The target was a DUF6894 domain-containing protein from Bradyrhizobium.

Target sequence: MARFYFDFHDANGILRDDAGEELPSATIARKEALKTVGLAVKDLTYRHAEGRVVIEVRDGDGPVLRVLAVVETTSLKE

Starting nanobody, numbered sequentially along the chain: QVQLQESGGGLVQPGGSLRLSCAASGTTLSYFGVGWYRQAPGKERELVASIILNAYISYAESVEGRFTISRDNVKNTLYLQMNSLKPEDTAMYYCRDDHRDSWGQGTQVTVSS

The predicted pose of the binder on its target:
């Protein structure tokens, strides 16, 4: 078990996670970050929004990994 | 496993307010994602509001400015404050632990004059 922190980045800036969550390993933290990015993308689609979201995972020793998702639409009709 | 029980629904006039509660038991509500959903008769279930990573809040466009989602980690409870209610807000409202894919039984909100 270790404490992992999940910072959320979007167009509005950075929301730093000062609380964190106890997880068994960095492997599990990676899975949770991927799943959480999916939740953020789902929320964008409900708002009919586009954008870039990033989750940066940290532990007690510093950054561990980043997950990036980008939602863009481009009209192809003239 | 998390068990979720909604309460606070009822009949209210347009312009009124209700506060929904979702009490969680068995374990704590997920840190990663929780939300409120609603389903009106004949329609698909839709997201109303969510909290991701215990702090990132999103609202459906139709409720933004009128509804407020919050959570109380000490009481292990998720809330939805609904103000300026409209007839189109009439639906069964469901609490969900999005991370665990666990649903409550729902609470009916009916807005009618």
């Amino acid at each position: 078990m270790a404490r992992f922190y999940f910072d959320f980045h979007d167009a509005n800036g950075i929301l730093r996670d000062d609380a964190g969550e106890e997880l068994p390993s960095a492997t599990i933290a990676r899975k949770e970050a991927l799943k959480t990015v999916g939740l953020a993308v789902k929320d964008l689609t409900y708002r009919h929004a586009e954008g870039r979201v990033v989750i940066e995972v940290r532990d007690g020793d510093g950054p561990v990994l980043r997950v990036l998702a980008v939602v863009e639409t481009t009209s192809l009709k003239e | 496993q998390v068990q979720l029980q909604e309460s606070g629904g009822g009949l209210v006039q347009p312009g009124g307010s209700l506060r929904l509660s979702c009490a969680a038991s068995g374990t704590t509500l997920s840190y990663f994602g929780v939300g409120w959903y609603r389903q009106a008769p004949g329609k698909e279930r839709e997201l109303v509001a969510s909290i991701i990573l215990n702090a990132y809040i999103s609202y459906a466009e139709s409720v933004e400015g009128r509804f407020t989602i919050s959570r109380d980690n000490v009481k292990n409870t998720l809330y939805l404050q609904m103000n300026s209610l409209k007839p189109e807000d009439t639906a069964m409202y469901y609490c969900r632990d999005d991370h665990r894919d666990s649903w409550g039984q729902g609470t009916q909100v009916t807005v009618s004059s």

All structures and all changes in binding described here were computational predictions, and none was checked by experiment.

The first mutant, p.Phe32Pro/p.Ile52Val, was predicted to impair binding severely. In the starting design, Phe32 of CDR1 lay against the target's Phe6, Glu21 and Glu32, and Ile52 of CDR2 against its Leu39 and Ala40. Both substitutions removed hydrophobic bulk, and proline also restricts the backbone. The mutant could not be placed reliably on the target, and the blame could not be divided.

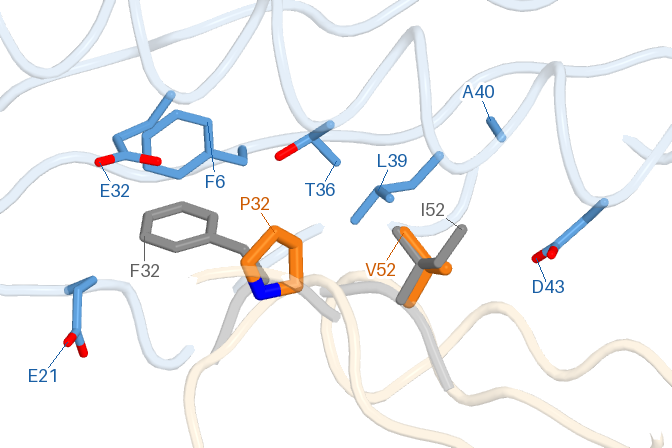
The p.Phe32Pro/p.Ile52Val mutant laid onto the earlier pose, with old side chains in gray, new ones in orange and target residues, including Phe6, Glu32, Leu39 and Ala40, in blue. Here and below, any dashes link polar atoms that lie close in one sampled model; the text follows the consensus of the predictions, so the two can differ.

With p.Tyr31Phe/p.Leu53Met, predicted binding was much weaker than that of the incumbent, still the starting design. Tyr31 in CDR1 had packed against the target's Asp17, Gly20 and Glu21, hydrogen bonding to Asp17 and the Gly20 backbone. Leu53 in CDR2 had rested on the target's Phe6, Phe8 and Thr36. No convincing complex emerged, and either the missing hydroxyl or the more flexible methionine could have been responsible.

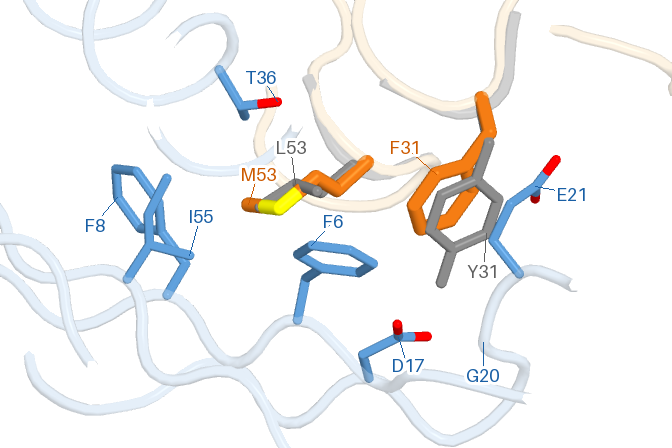
The p.Tyr31Phe/p.Leu53Met substitutions with target Phe6, Phe8, Asp17, Gly20 and Thr36.

In CDR3, p.Asp98Gly reduced predicted binding. The aspartate had leaned on Leu39 in a target helix, whereas glycine made no lasting contact. Losing the side chain probably cost that packing and may also have loosened the loop.

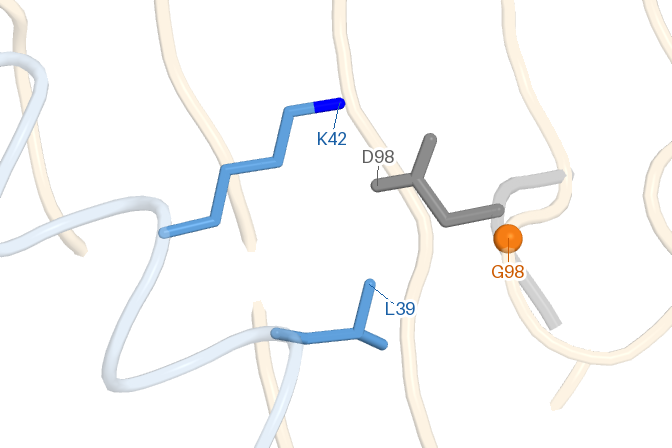
The p.Asp98Gly substitution with target Leu39 and Lys42.

Predicted binding was stronger for p.Gly33Tyr/p.Tyr56Arg, which became the incumbent. Gly33 in CDR1 had only grazed the target's Leu39, but tyrosine packed against Leu39 and Asp43 and hydrogen bonded to Lys42 and Asp43. In CDR2, Arg56 kept the old contact with target Phe8 and added packing on Leu15, a salt bridge to Asp10 and a hydrogen bond to the Gly13 backbone. The binder's Ile52 meanwhile traded Leu39 for Phe8. Both new side chains looked useful, and this mutant alone could not separate them.

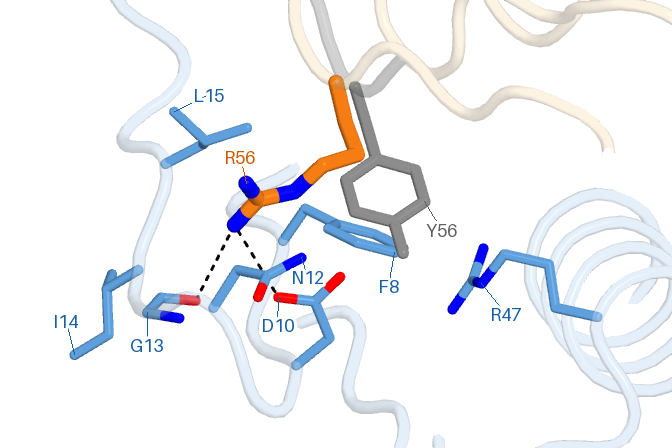
The p.Tyr56Arg substitution with target Phe8, Asp10, Gly13 and Leu15.

The mutant p.Tyr31Lys/p.Ser50Lys was computed to be highly unfavorable, although both lysines formed salt bridges. Lys31 paired with target Asp17 and still bonded to the Gly20 backbone, but retained the ring's packing only at Glu21. In CDR2, Lys50 replaced the serine's hydrogen bond to target Asp43 with an ion pair, bringing its charge close to the target's Arg47. The binder's Tyr33 lost its hold on Lys42 and Asp43. The new charge pairs, and a backbone bond from binder Tyr59 to Arg47, apparently could not repay the lost contacts and the repulsion.

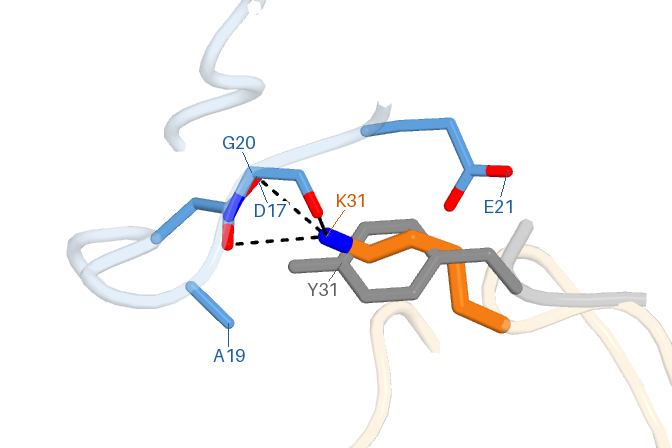
The p.Tyr31Lys substitution with target Asp17, Gly20 and Glu21.

On its own, p.Tyr33Ile made predicted binding much weaker. Isoleucine still touched the target's Leu39, but gave up the packing on Asp43 and the hydrogen bonds to Lys42 and Asp43. Hydrophobic contact alone therefore seemed insufficient here, and the tyrosine's reach and polar tip probably both mattered.

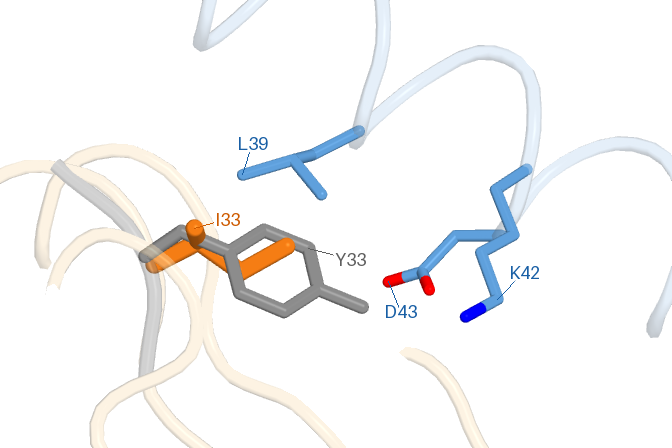
The p.Tyr33Ile substitution with target Leu39, Lys42 and Asp43.

Predicted binding was essentially unchanged by p.Phe32Leu, and the incumbent stayed. Leucine kept the contacts with target Phe6 and Glu32 but not Glu21. Elsewhere in the binder, Leu53 and His99 gained packing, while Tyr31 and Tyr33 lost their hydrogen bonds to the target's Gly20 and Lys42, respectively. Position 32 seemed able to manage without an aromatic ring.

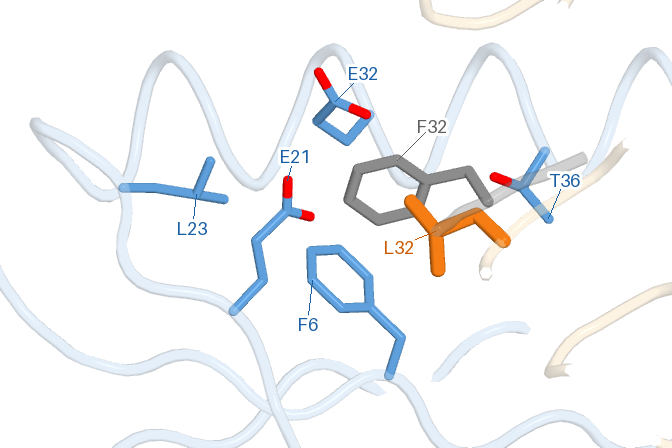
The p.Phe32Leu substitution with target Phe6, Glu21 and Glu32.

The CDR2 mutant p.Leu53Ile/p.Tyr59Leu was predicted to improve binding, and both substitutions were carried forward. Ile53 kept the leucine's contacts with target Phe6, Phe8, Thr36 and Ile55 and also reached Asp17. Position 59 only brushed the target's Arg47, before and after. The binder's Phe32 gained packing on Thr36, and its framework Tyr37 on Tyr46. A better fit of the beta-branched isoleucine was a plausible explanation, but an indirect effect of Leu59 could not be excluded.

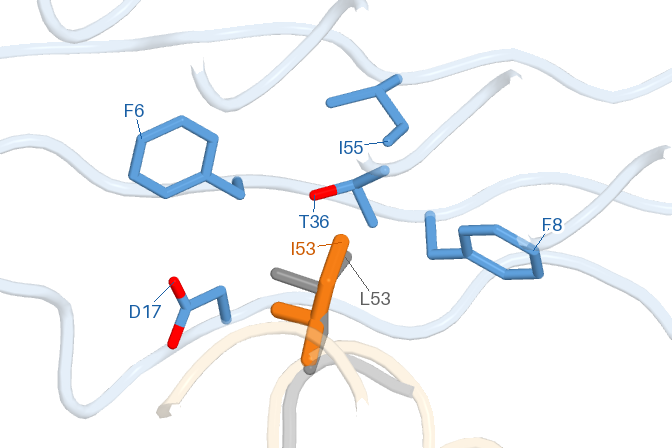
The p.Leu53Ile substitution with target Phe6, Phe8, Asp17, Thr36 and Ile55.

In CDR3, p.His99Gln left predicted binding about the same and was not retained. Histidine had hydrogen bonded to target Glu32 and, through its backbone, to Lys35, while packing on both. Glutamine bonded to the side chain and backbone of Glu32 and to Thr36, and still lay against Lys35. One polar side chain could apparently stand in for another along this helix.

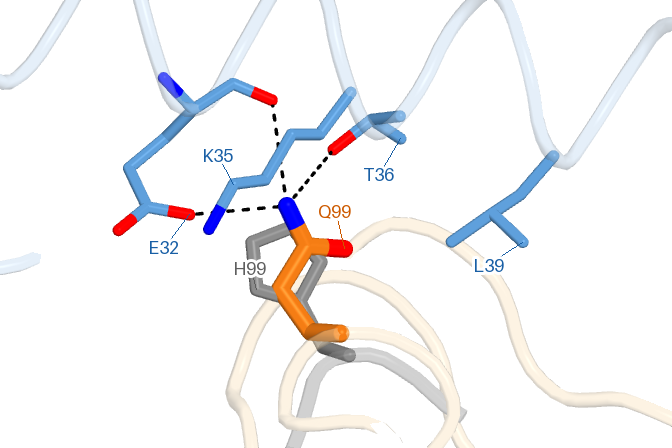
The p.His99Gln substitution with target Glu32, Lys35 and Thr36.

For p.Tyr31Pro/p.Ile53Leu, predicted binding was reduced. Pro31 touched only the target's Glu21, abandoning the tyrosine's packing and hydrogen bonds at Asp17 and Gly20. Leu53 also lost Asp17, and the binder's Phe32 and Tyr37 shed the packing they had recently gained, though Arg56 picked up target Asn12. Both substitutions thus withdrew from the same target loop, and either could have contributed.

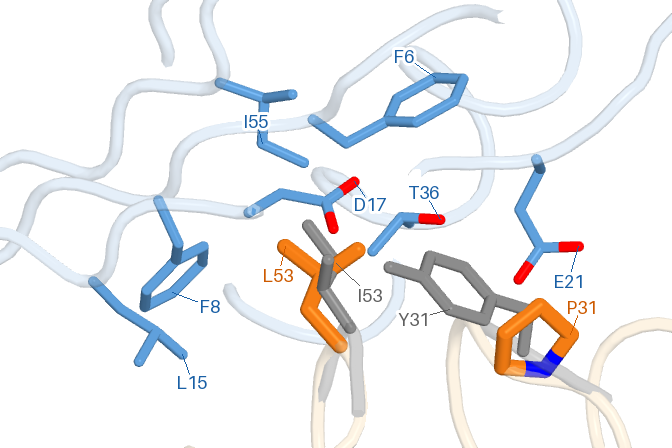
The p.Tyr31Pro/p.Ile53Leu substitutions with target Phe6, Phe8, Asp17, Glu21 and Thr36.

The substitution p.Arg56Asn was predicted to impair binding greatly. Asparagine still lay on target Phe8 and Leu15, but the salt bridge to Asp10 and the bond to the Gly13 backbone disappeared, as did the packing of binder Ala55 on Leu15. The side chain was probably too short to reach those polar partners.

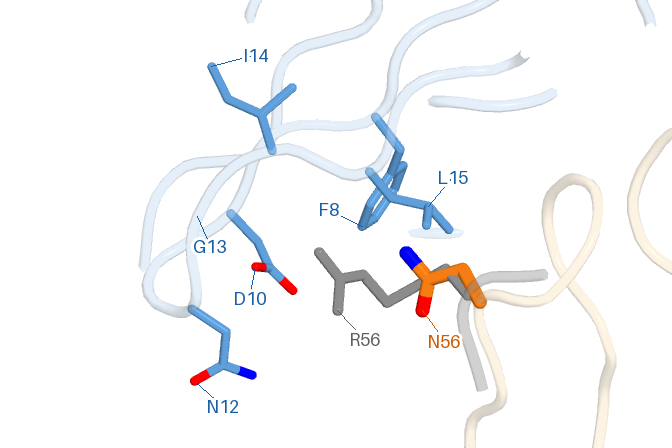
The p.Arg56Asn substitution with target Phe8, Asp10, Gly13 and Leu15.

Predicted binding was weaker with p.Ile53Met. Methionine kept target Phe6 and Phe8 but lost Asp17, Thr36 and Ile55, and the binder's Tyr37 came away from Tyr46. Since methionine is also hydrophobic, shape seemed to matter, with a compact branched side chain filling this site better than a flexible linear one.

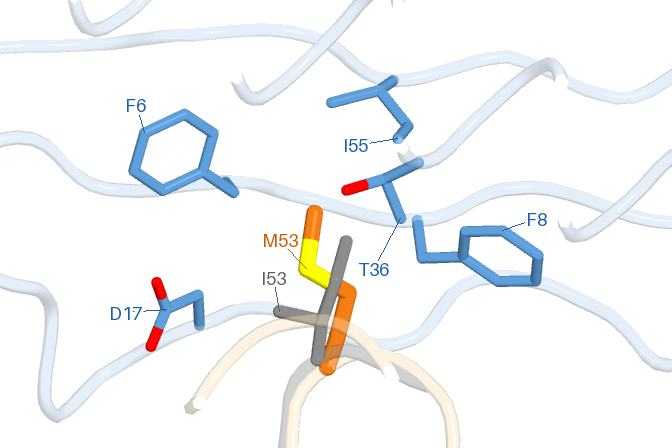
The p.Ile53Met substitution with target Phe6, Phe8, Asp17, Thr36 and Ile55.

The reversion p.Arg56Tyr was computed to be favorable and gave a new incumbent. Tyrosine replaced the salt bridge to target Asp10 with a hydrogen bond, kept the bond to the Gly13 backbone, and packed across Phe8, Asp10, Gly13, Ile14 and Leu15. The binder's Ile53 shifted from Phe8 to Leu15, Ser58 bonded to Asp43, and Glu61 made a backbone bond with Tyr46, while Phe32 and Tyr37 lost some packing.

Reach and hydrogen bonding therefore appeared to count for more than charge at position 56. The same tyrosine had touched only Phe8 in the starting design, so its fit probably depended on the intervening substitutions. The result also suggested that Tyr33 had driven the earlier gain from p.Gly33Tyr/p.Tyr56Arg.

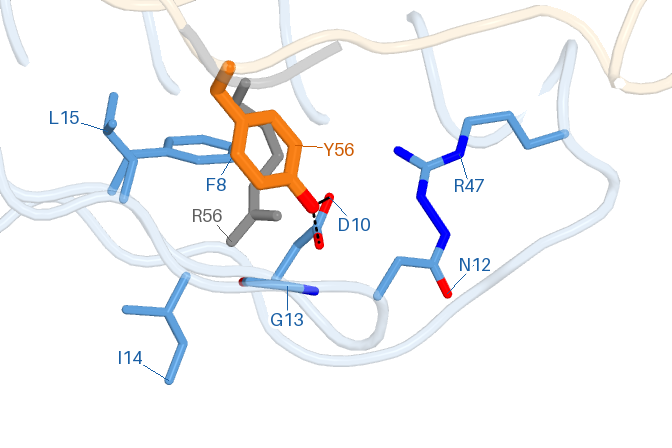
The p.Arg56Tyr substitution with target Phe8, Asp10, Gly13, Ile14 and Leu15.

With p.Ile52Arg, predicted binding was sharply reduced, and the model no longer settled on a trustworthy complex. Isoleucine had been tucked against the target's Phe8 and Ala40. That nonpolar spot probably had neither room for arginine nor a way to satisfy its charge.

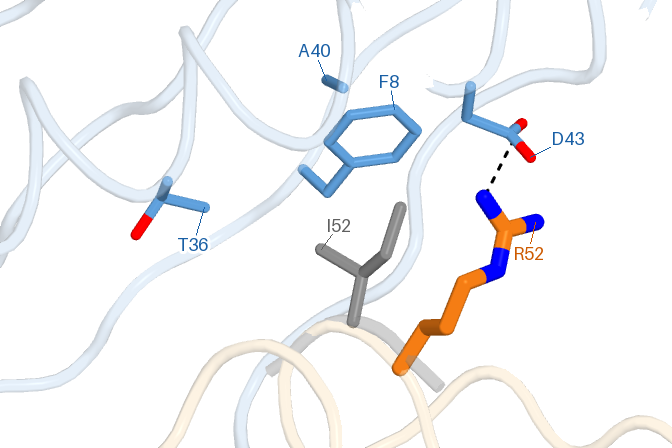
The p.Ile52Arg substitution with target Phe8, Thr36, Ala40 and Asp43.

The mutant p.Tyr31Phe/p.Ala55Pro had much weaker predicted binding, and its placement on the target was uncertain. Phenylalanine lacked the hydroxyl that Tyr31 could offer to the target loop at Asp17 and Gly20. Proline replaced a CDR2 alanine resting on target Leu15 and may have distorted the backbone beside the binder's Tyr56. Both mutants containing Phe31 had fared badly, but each carried another substitution, so the hydroxyl's importance remained an inference.

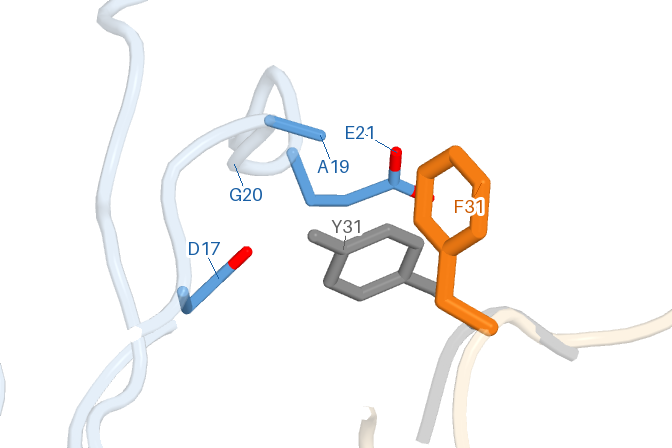
The p.Tyr31Phe substitution, laid onto the earlier pose, with target Asp17, Gly20 and Glu21.

The mutant p.Ile53Glu/p.Tyr56Arg was computed to be strongly unfavorable and yielded no dependable binding mode. Ile53 had nestled among target Phe6, Leu15, Asp17 and Thr36, so glutamate would have brought a negative charge into a largely nonpolar site beside an aspartate. Arginine removed the broad ring packing of Tyr56, but had been accommodated there before, which made glutamate the likelier main cause.

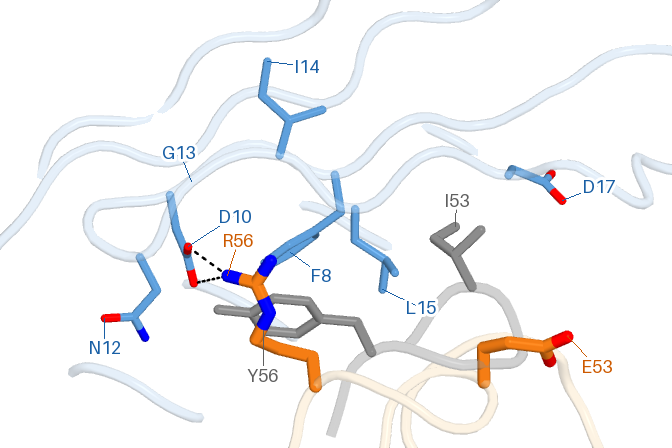
The p.Ile53Glu/p.Tyr56Arg substitutions with target Phe8, Asp10, Gly13, Leu15 and Asp17.

The best design overall was p.Gly33Tyr/p.Leu53Ile/p.Tyr59Leu, with position 56 back at its original tyrosine. Its predicted binding was much stronger than that of the starting nanobody, and its interface was modelled with confidence.

Final sequence: QVQLQESGGGLVQPGGSLRLSCAASGTTLSYFYVGWYRQAPGKERELVASIIINAYISLAESVEGRFTISRDNVKNTLYLQMNSLKPEDTAMYYCRDDHRDSWGQGTQVTVSS

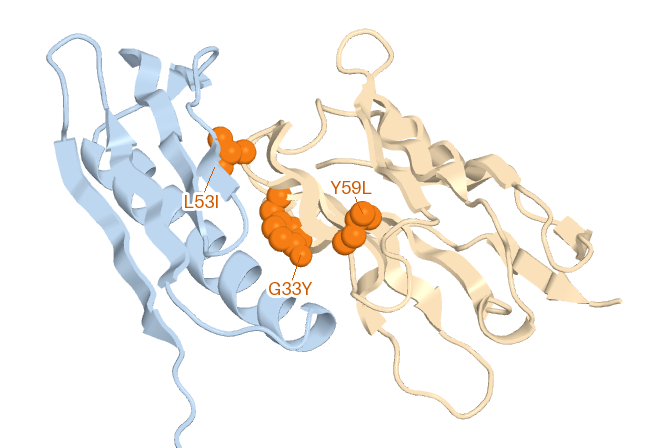
The whole final complex, with the target in pale blue, the binder in pale orange and the side chains that differ from the start as orange spheres.

The predictions favored a hydrophobic center bordered by tyrosines that both packed and hydrogen bonded. At the center, the binder did best with isoleucine at 52, against target Phe8 and Ala40, and at 53, against Phe6, Leu15, Asp17 and Thr36, while position 32 accepted phenylalanine or leucine. Around these, Tyr33 engaged the target's Leu39 and Asp43, Tyr56 covered Phe8, Asp10 and Gly13 to Leu15, and Tyr31 held Asp17, Gly20 and Glu21, though position 31 was never varied alone.

Along the target's helical face, the models favored keeping the serines at binder positions 50 and 58, bonded to Asp43, along with Asp98 against Leu39 and histidine or glutamine at 99 near Glu32 and Lys35. Framework residues Tyr37, Glu46, Leu47 and Glu61 extended the interface over target Lys42, Asp43, Tyr46 and His48, but were not varied.

The predictions argued against charge at binder positions 52 and 53, methionine at 53, and shorter side chains at 33, 56 and 98. With less certainty, because the substitutions came in pairs, they also disfavored proline in CDR1 or CDR2, loss of the Tyr31 hydroxyl, and lysines that gained salt bridges at the expense of existing packing and hydrogen bonds.